# Changes to a minibinder against an Actinomycetes MmcQ/YjbR family DNA-binding protein

Target sequence: MATFDELTALALALPGTHQEETWEQVTFRVGRKIFAMGRPETGEATVKAAPAEQAELVAAAPGVFSVAPYTGRFGWVRVRLAGLEAAELGELLTDAWRSVTPKRVVREHGG

Starting binder: SNITREEAERRYRTLLANAEELIEALKGKYPDLYETIKAVFKEIERQFRRYLRDGRTPAALRHFHRALLNFFESYLILKSDYDQAEDN

In silico complex, binder last:
């Protein structure tokens, strides 16, 4: 089962990623672009996703994935970390990171 | 905790002023969300006042703060989209 510490480690391992607390959310960013955020004490995180992927995740596992208010048309998915394995979380984070990272850097990472 | 009604009102006003600034920043790019979010915050204020009338002052602040945390998350999502458009 994933934890916020594991999320932090997985996110910071992605090239160019740093963390910053803004408006009471720990945010993970490449440059100014946020791809994941959360509050450690909640056991939840919100991760950037395409709208179609957001819809698929929520439909497949509504006890794990949900949508933050006002944001459905932009993708992003809330994740209950205890409902997800670290490998699955790593894949979700990598996809989010890819969406905000220059293509050259993504290709050098293998992806 | 033993917070007075007057202190809860002051804390509420300070937190709301921050939220209002962020809500106003959404108006230009997300006018439909701006109106919806403003309406939600009017209801949040009504609920805050109800908690105060019922003598539930600490709960009033906790309820309001949780609503703010949800908004801050959503704001950062929306702001991220807006900032990406400006950078491209």
């Amino acid at each position: 089962m994933a934890t916020f510490d594991e999320l932090t480690a997985l996110a910071l391992a992605l090239p160019g990623t740093h963390q910053e607390e803004t408006w009471e959310q720990v945010t993970f960013r490449v440059g100014r672009k946020i791809f994941a955020m959360g509050r450690p004490e909640t056991g939840e995180a919100t991760v950037k996703a395409a709208p179609a992927e957001q819809a698929e995740l929520v439909a497949a596992a509504p006890g794990v994935f949900s949508v933050a208010p006002y944001t459905g048309r932009f993708g992003w998915v809330r994740v209950r970390l205890a409902g997800l394995e670290a490998a699955e979380l790593g894949e979700l984070l990598t996809d989010a990171w890819r969406s905000v990272t220059p293509k050259r850097v993504v290709r050098e990472h293998g992806g | 905790s033993n917070i007075t009604r007057e202190e809860a009102e002051r804390r509420y006003r300070t937190l709301l002023a921050n939220a209002e600034e962020l809500i106003e920043a959404l108006k230009g790019k997300y006018p439909d969300l701006y109106e919806t979010i403003k309406a939600v915050f009017k209801e949040i204020e009504r609920q805050f006042r109800r908690y105060l009338r019922d003598g539930r002052t600490p709960a009033a602040l906790r309820h309001f703060h949780r609503a703010l945390l949800n908004f801050f998350e959503s704001y950062l999502i929306l702001k991220s989209d807006y900032d990406q458009a400006e950078d491209n």

All structures and binding outcomes here were computed, and none was measured.

## L33F

L33F gave a worse predicted binder. Leu33, in the binder's second helix, had rested against target Phe74, whereas phenylalanine found no steady partner. The ring may have been too bulky for that spot.

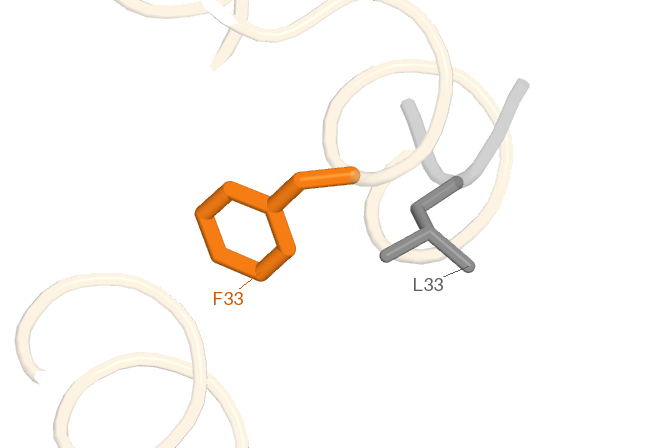
L33F with the old binder laid onto the new pose, showing the old side chain in gray and the new in orange, with no target residue (blue in other close-ups) near enough to draw. Throughout, dashed lines are the polar contacts of just the one model drawn; only those that persist from model to model count as bonds in the text.

## L69K and F72R

With L69K and F72R, predicted binding improved greatly over the running best. Both sit in the binder's third helix. Leu69 had touched target Glu24 and Arg39, and lysine kept only Arg39, despite their like charges. Arg72 lay against target Trp23, as phenylalanine had.

Long side chains with polar tips may suit this mix of aromatic and charged surface, though neither change was tested alone. Both were carried forward.

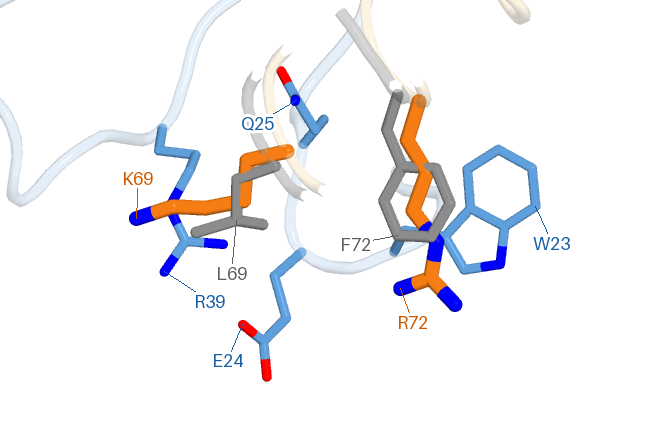
L69K and F72R beside target Trp23, Glu24, Gln25 and Arg39.

## R72Y and L78K

Bearing R72Y and L78K, the binder was predicted to bind far less strongly. Tyr72 still met target Trp23. Further along the third helix, Leu78 had covered target Thr71 and Phe74, but lysine reached only Thr71, and binder Leu33 also lost Phe74. A charge probably suited this greasy patch poorly, although the tyrosine may share the blame.

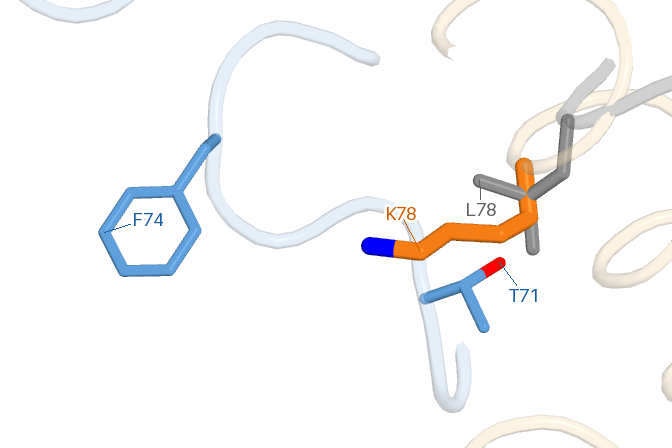
L78K with target Thr71 and Phe74.

## N70E and E73L

N70E with E73L raised a flag for a large predicted affinity loss. Binder Asn70 had hydrogen-bonded to target Arg78. One turn away, Glu73 had formed a salt bridge with that arginine and a hydrogen bond with target Thr46. The new design could not be placed reliably, so disruption of this polar network is only a possible cause.

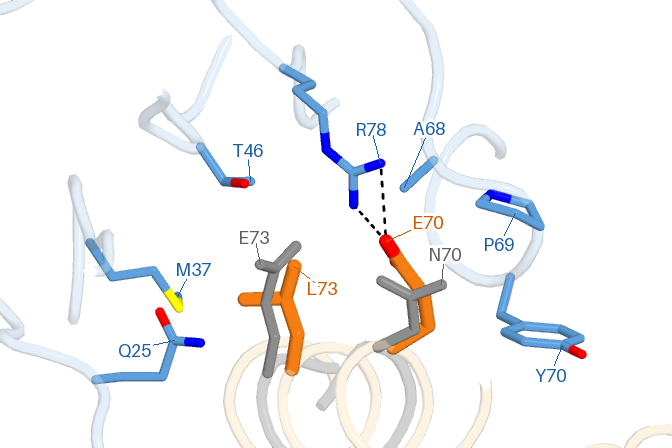
N70E and E73L among target Met37, Thr46, Pro69 and Arg78.

## K69Q and N70V

Predicted affinity after K69Q and N70V was sharply reduced. Gln69 only grazed target Arg39, where lysine had packed. Val70 touched target Pro69 and Tyr70, but its side chain could not replace asparagine's hydrogen bond to target Arg78. Either loss could have mattered.

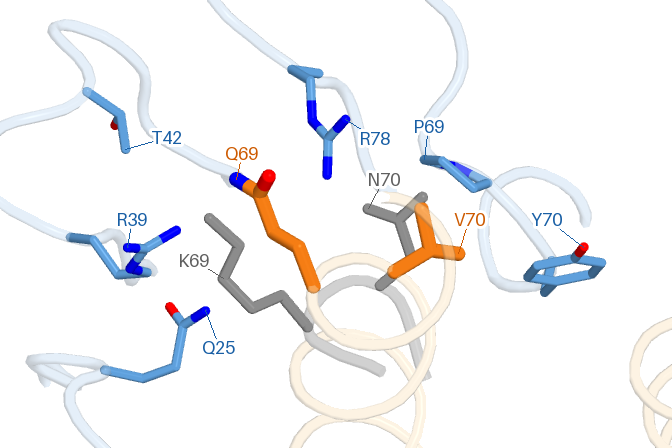
K69Q and N70V near target Arg39, Pro69, Tyr70 and Arg78.

## N70W and L76V

N70W and L76V made a far worse binder in the prediction. Binder Leu76, in the third helix, had nestled against target Thr22, Trp23 and Met37. Valine has less reach, while tryptophan put a large ring where Asn70 had bonded to target Arg78. No trustworthy arrangement of the complex emerged to show whether either caused the drop.

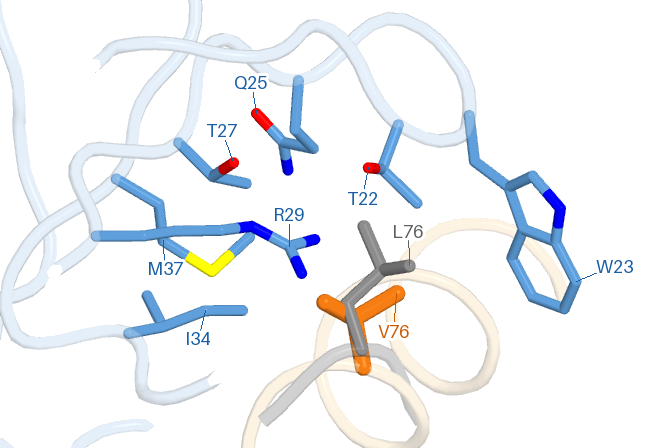
L76V with target Thr22, Trp23, Ile34 and Met37.

## L33G and E86H

With L33G and E86H, modelled binding deteriorated badly versus the running best. Binder Leu33 had contacted target Tyr70, Arg73 and Phe74, and glycine held none of them. Binder position 86 had no lasting contact before or after. Lost packing and glycine's tendency to loosen helices seem the likelier explanation, but the changes were not separated.

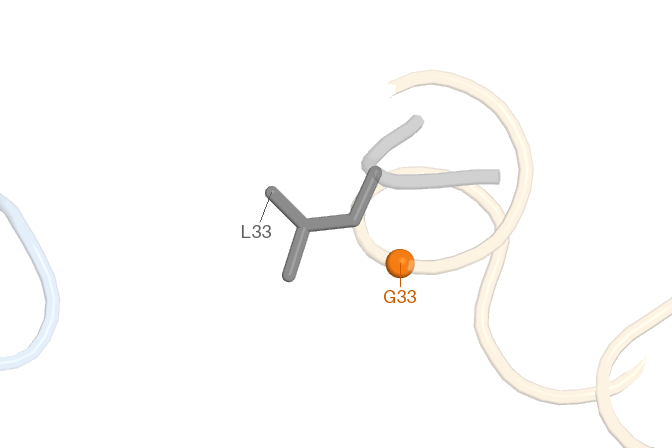
L33G with the old binder laid onto the new pose and no target residue near enough to draw.

## R72V and Q84E

Carrying R72V and Q84E, the binder was expected to hold the target far less strongly. Val72 stayed against target Trp23. Near the binder's C-terminus, Gln84 had only brushed target Arg32, whereas glutamate touched target Lys33 and formed a salt bridge with Lys48.

Those local contacts do not explain the drop. Elsewhere, binder Leu33 and Ile37 lost target Tyr70, so the fit may have shifted.

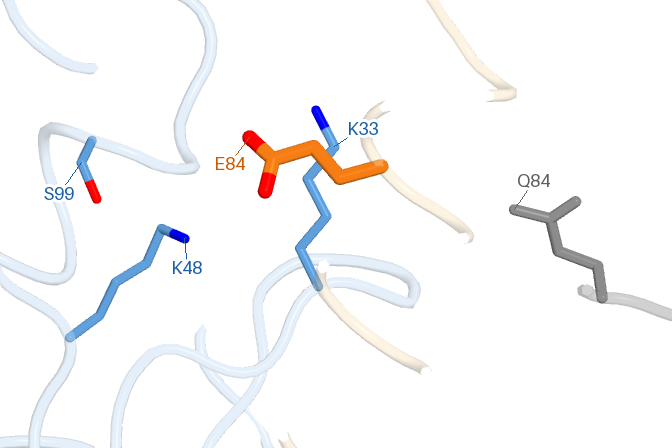
Q84E with target Lys33, Lys48 and Ser99, the old binder laid onto the new pose.

## I77A

Computed affinity after I77A improved. Ile77, in the binder's third helix, had pressed against target Met37, Thr71 and Trp76, and alanine kept the latter two. Binder Arg11 gained a salt bridge to target Glu24, and binder Leu15 and Asn18 met target Trp23, although Leu22 and Leu33 of the binder gave up some packing.

The smaller side chain may have let the helices settle differently against the target. I77A joined L69K and F72R in the running best.

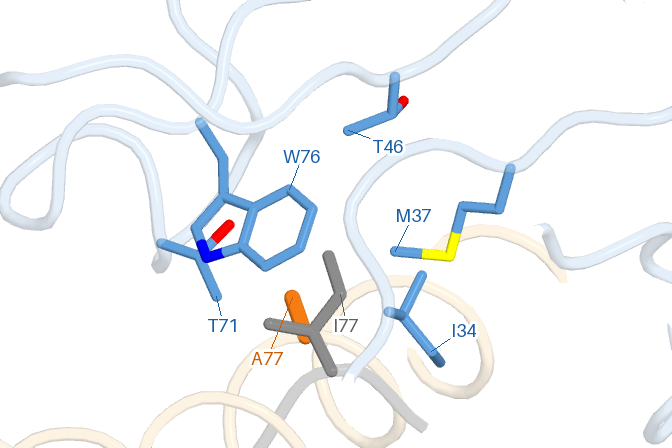
I77A among target Ile34, Met37, Thr46, Thr71 and Trp76.

## R11E and R72S

The flag on R11E with R72S was a steep predicted loss of affinity. Binder Arg11, in the first helix, and Arg72 had both formed salt bridges with target Glu24. Glu11 made no stable contact, while Ser72 kept its hold on target Trp23 and hydrogen-bonded to Gln25. Removing both positive partners of Glu24 while adding an acid plausibly hurt.

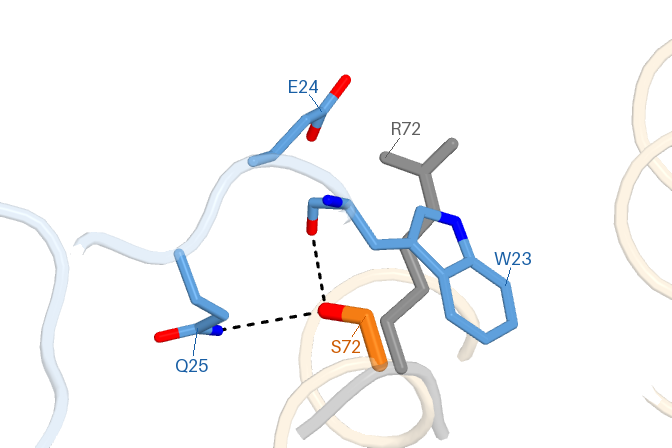
R72S beside target Trp23, Glu24 and Gln25.

## L78E

L78E produced a much worse predicted binder. Leucine had lain against target Thr71 and Phe74, and the glutamate design had no dependable placement. Together with the earlier design containing lysine here, this single change suggests that the patch needs a nonpolar partner.

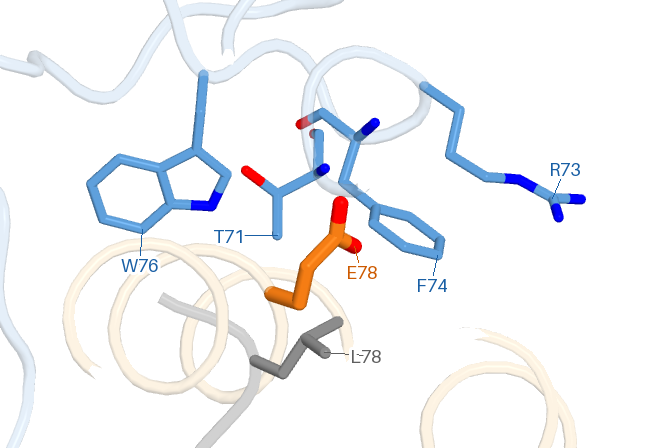
L78E laid onto the earlier design's pose, with target Thr71, Arg73, Phe74 and Trp76.

## E43I and S80G

With E43I and S80G, predicted binding fell far below the running best. Glu43, in the binder's second helix, had leaned on target Tyr70, a contact isoleucine did not maintain. Binder Ser80 had packed against target Ile34 and hydrogen-bonded to its backbone, while glycine merely skimmed target Arg32. Either loss, or a more flexible third helix, could account for the result.

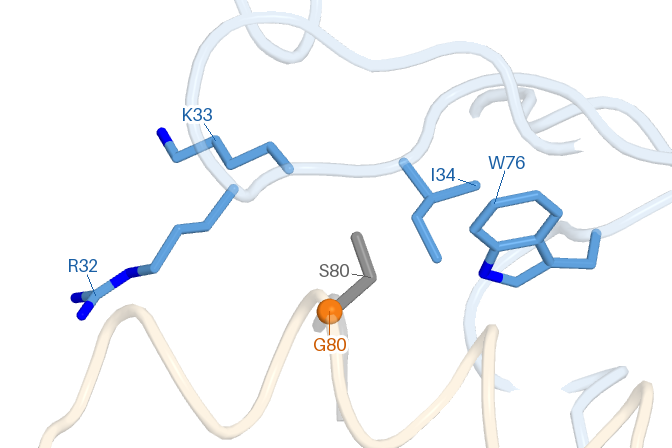
S80G near target Arg32, Lys33, Ile34 and Trp76.

## S80N

Bearing S80N, the binder was predicted to bind less strongly. Asparagine preserved serine's hydrogen bond to the backbone of target Ile34 and added packing against target Lys33 and Trp76. The contacts alone do not explain the decline, though serine may simply fit the space better.

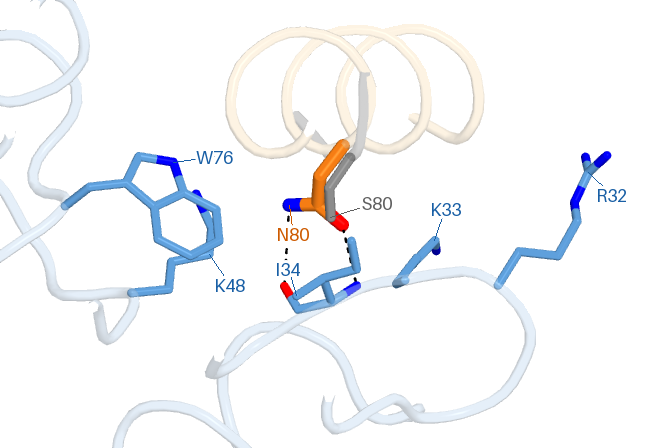
S80N with target Lys33, Ile34 and Trp76.

## E73M and Q84V

E73M with Q84V registered as roughly neutral for predicted affinity, and the running best stayed as it was. Met73 retained glutamate's packing on target Met37 and Thr46, without the hydrogen bond or the salt bridge to target Arg78. Val84 still touched target Lys33 but lost glutamine's bond to the target Ser99 backbone. Packing may matter more than polar bonds at these positions, unless the two changes offset each other.

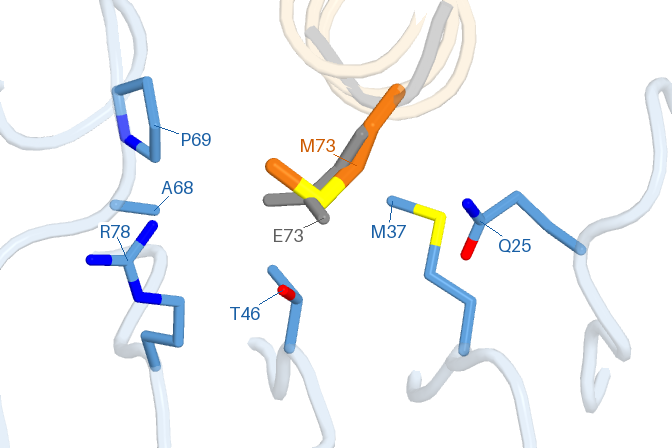
E73M among target Met37, Thr46 and Arg78.

## R72Q and D83Y

Modelled affinity after R72Q and D83Y improved. Binder Arg72 had engaged target Trp23 and Glu24. Glutamine instead lay against target Gln25 and hydrogen-bonded to target Arg39 and the Thr22 backbone. Late in the third helix, Tyr83 stayed against target Arg32 without aspartate's salt bridge.

An amide can both donate and accept hydrogen bonds, and an aromatic ring can pair well with arginine, so either change may have helped. Both were carried forward.

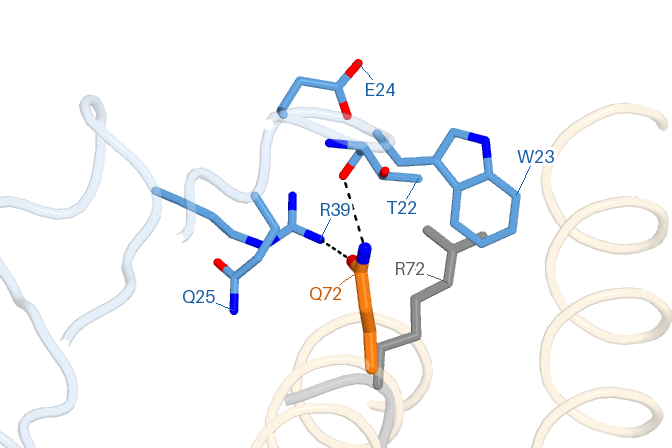
R72Q with target Thr22, Trp23, Glu24, Gln25 and Arg39.

## L33V and D87P

L33V and D87P yielded a worse predicted binder. Val33 still touched target Phe74, but neighbouring binder Asp32 lost its contacts with target Arg73 and Phe74. At the binder's C-terminal end, proline removed Asp87's salt bridges to target Arg32 and Lys33. Weaker charge pairing in either region may have contributed.

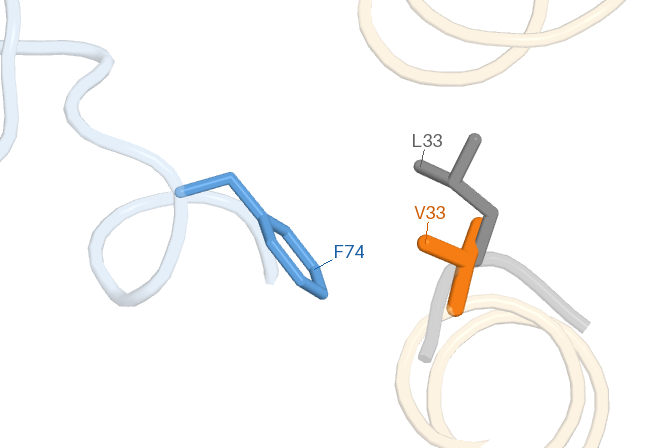
L33V beside target Phe74.

## The overall best design

The best design combined L69K, F72Q, I77A and D83Y, all in the third helix. It was predicted to bind far better than the start, with a confidently modelled interface.

Final sequence: SNITREEAERRYRTLLANAEELIEALKGKYPDLYETIKAVFKEIERQFRRYLRDGRTPAALRHFHRALKNFQESYLALKSDYYQAEDN

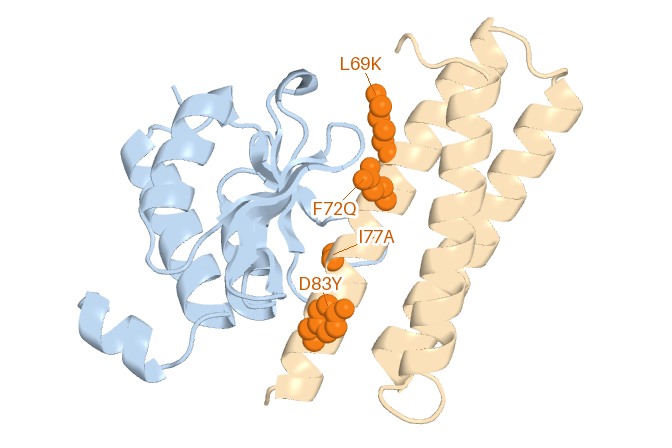
The whole final complex, with the target pale blue, the binder pale orange and the side chains that differ from the start as orange spheres.

## What this target wants from a binder

The predictions favor an interface carried by the binder's third helix, with nonpolar side chains of the proper size at its centre: Leu76 against target Ile34 and Met37, a small Ala77 against target Thr71 and Trp76, and Leu78 joining the second helix's Leu33 on target Phe74.

Around that centre, they favor hydrogen bonding from binder Asn70, Gln72 and Ser80, with a long Lys69 and an aromatic Tyr83 lying against target arginines. Binder position 73 appears to need a long side chain, though perhaps not a charge. At the edges, the best design paired binder Arg11 with target Glu24, binder Asp32 with target Arg73, and binder Asp87 with target Arg32 and Lys33.

The clearest things to avoid, each predicted from a single change, are glutamate at binder position 78, phenylalanine at 33 and asparagine at 80. Paired changes argue more tentatively against glycine at 33 or 80, replacing Asn70, shortening Leu76, and removing the charge pairs made by Arg11 or Asp87.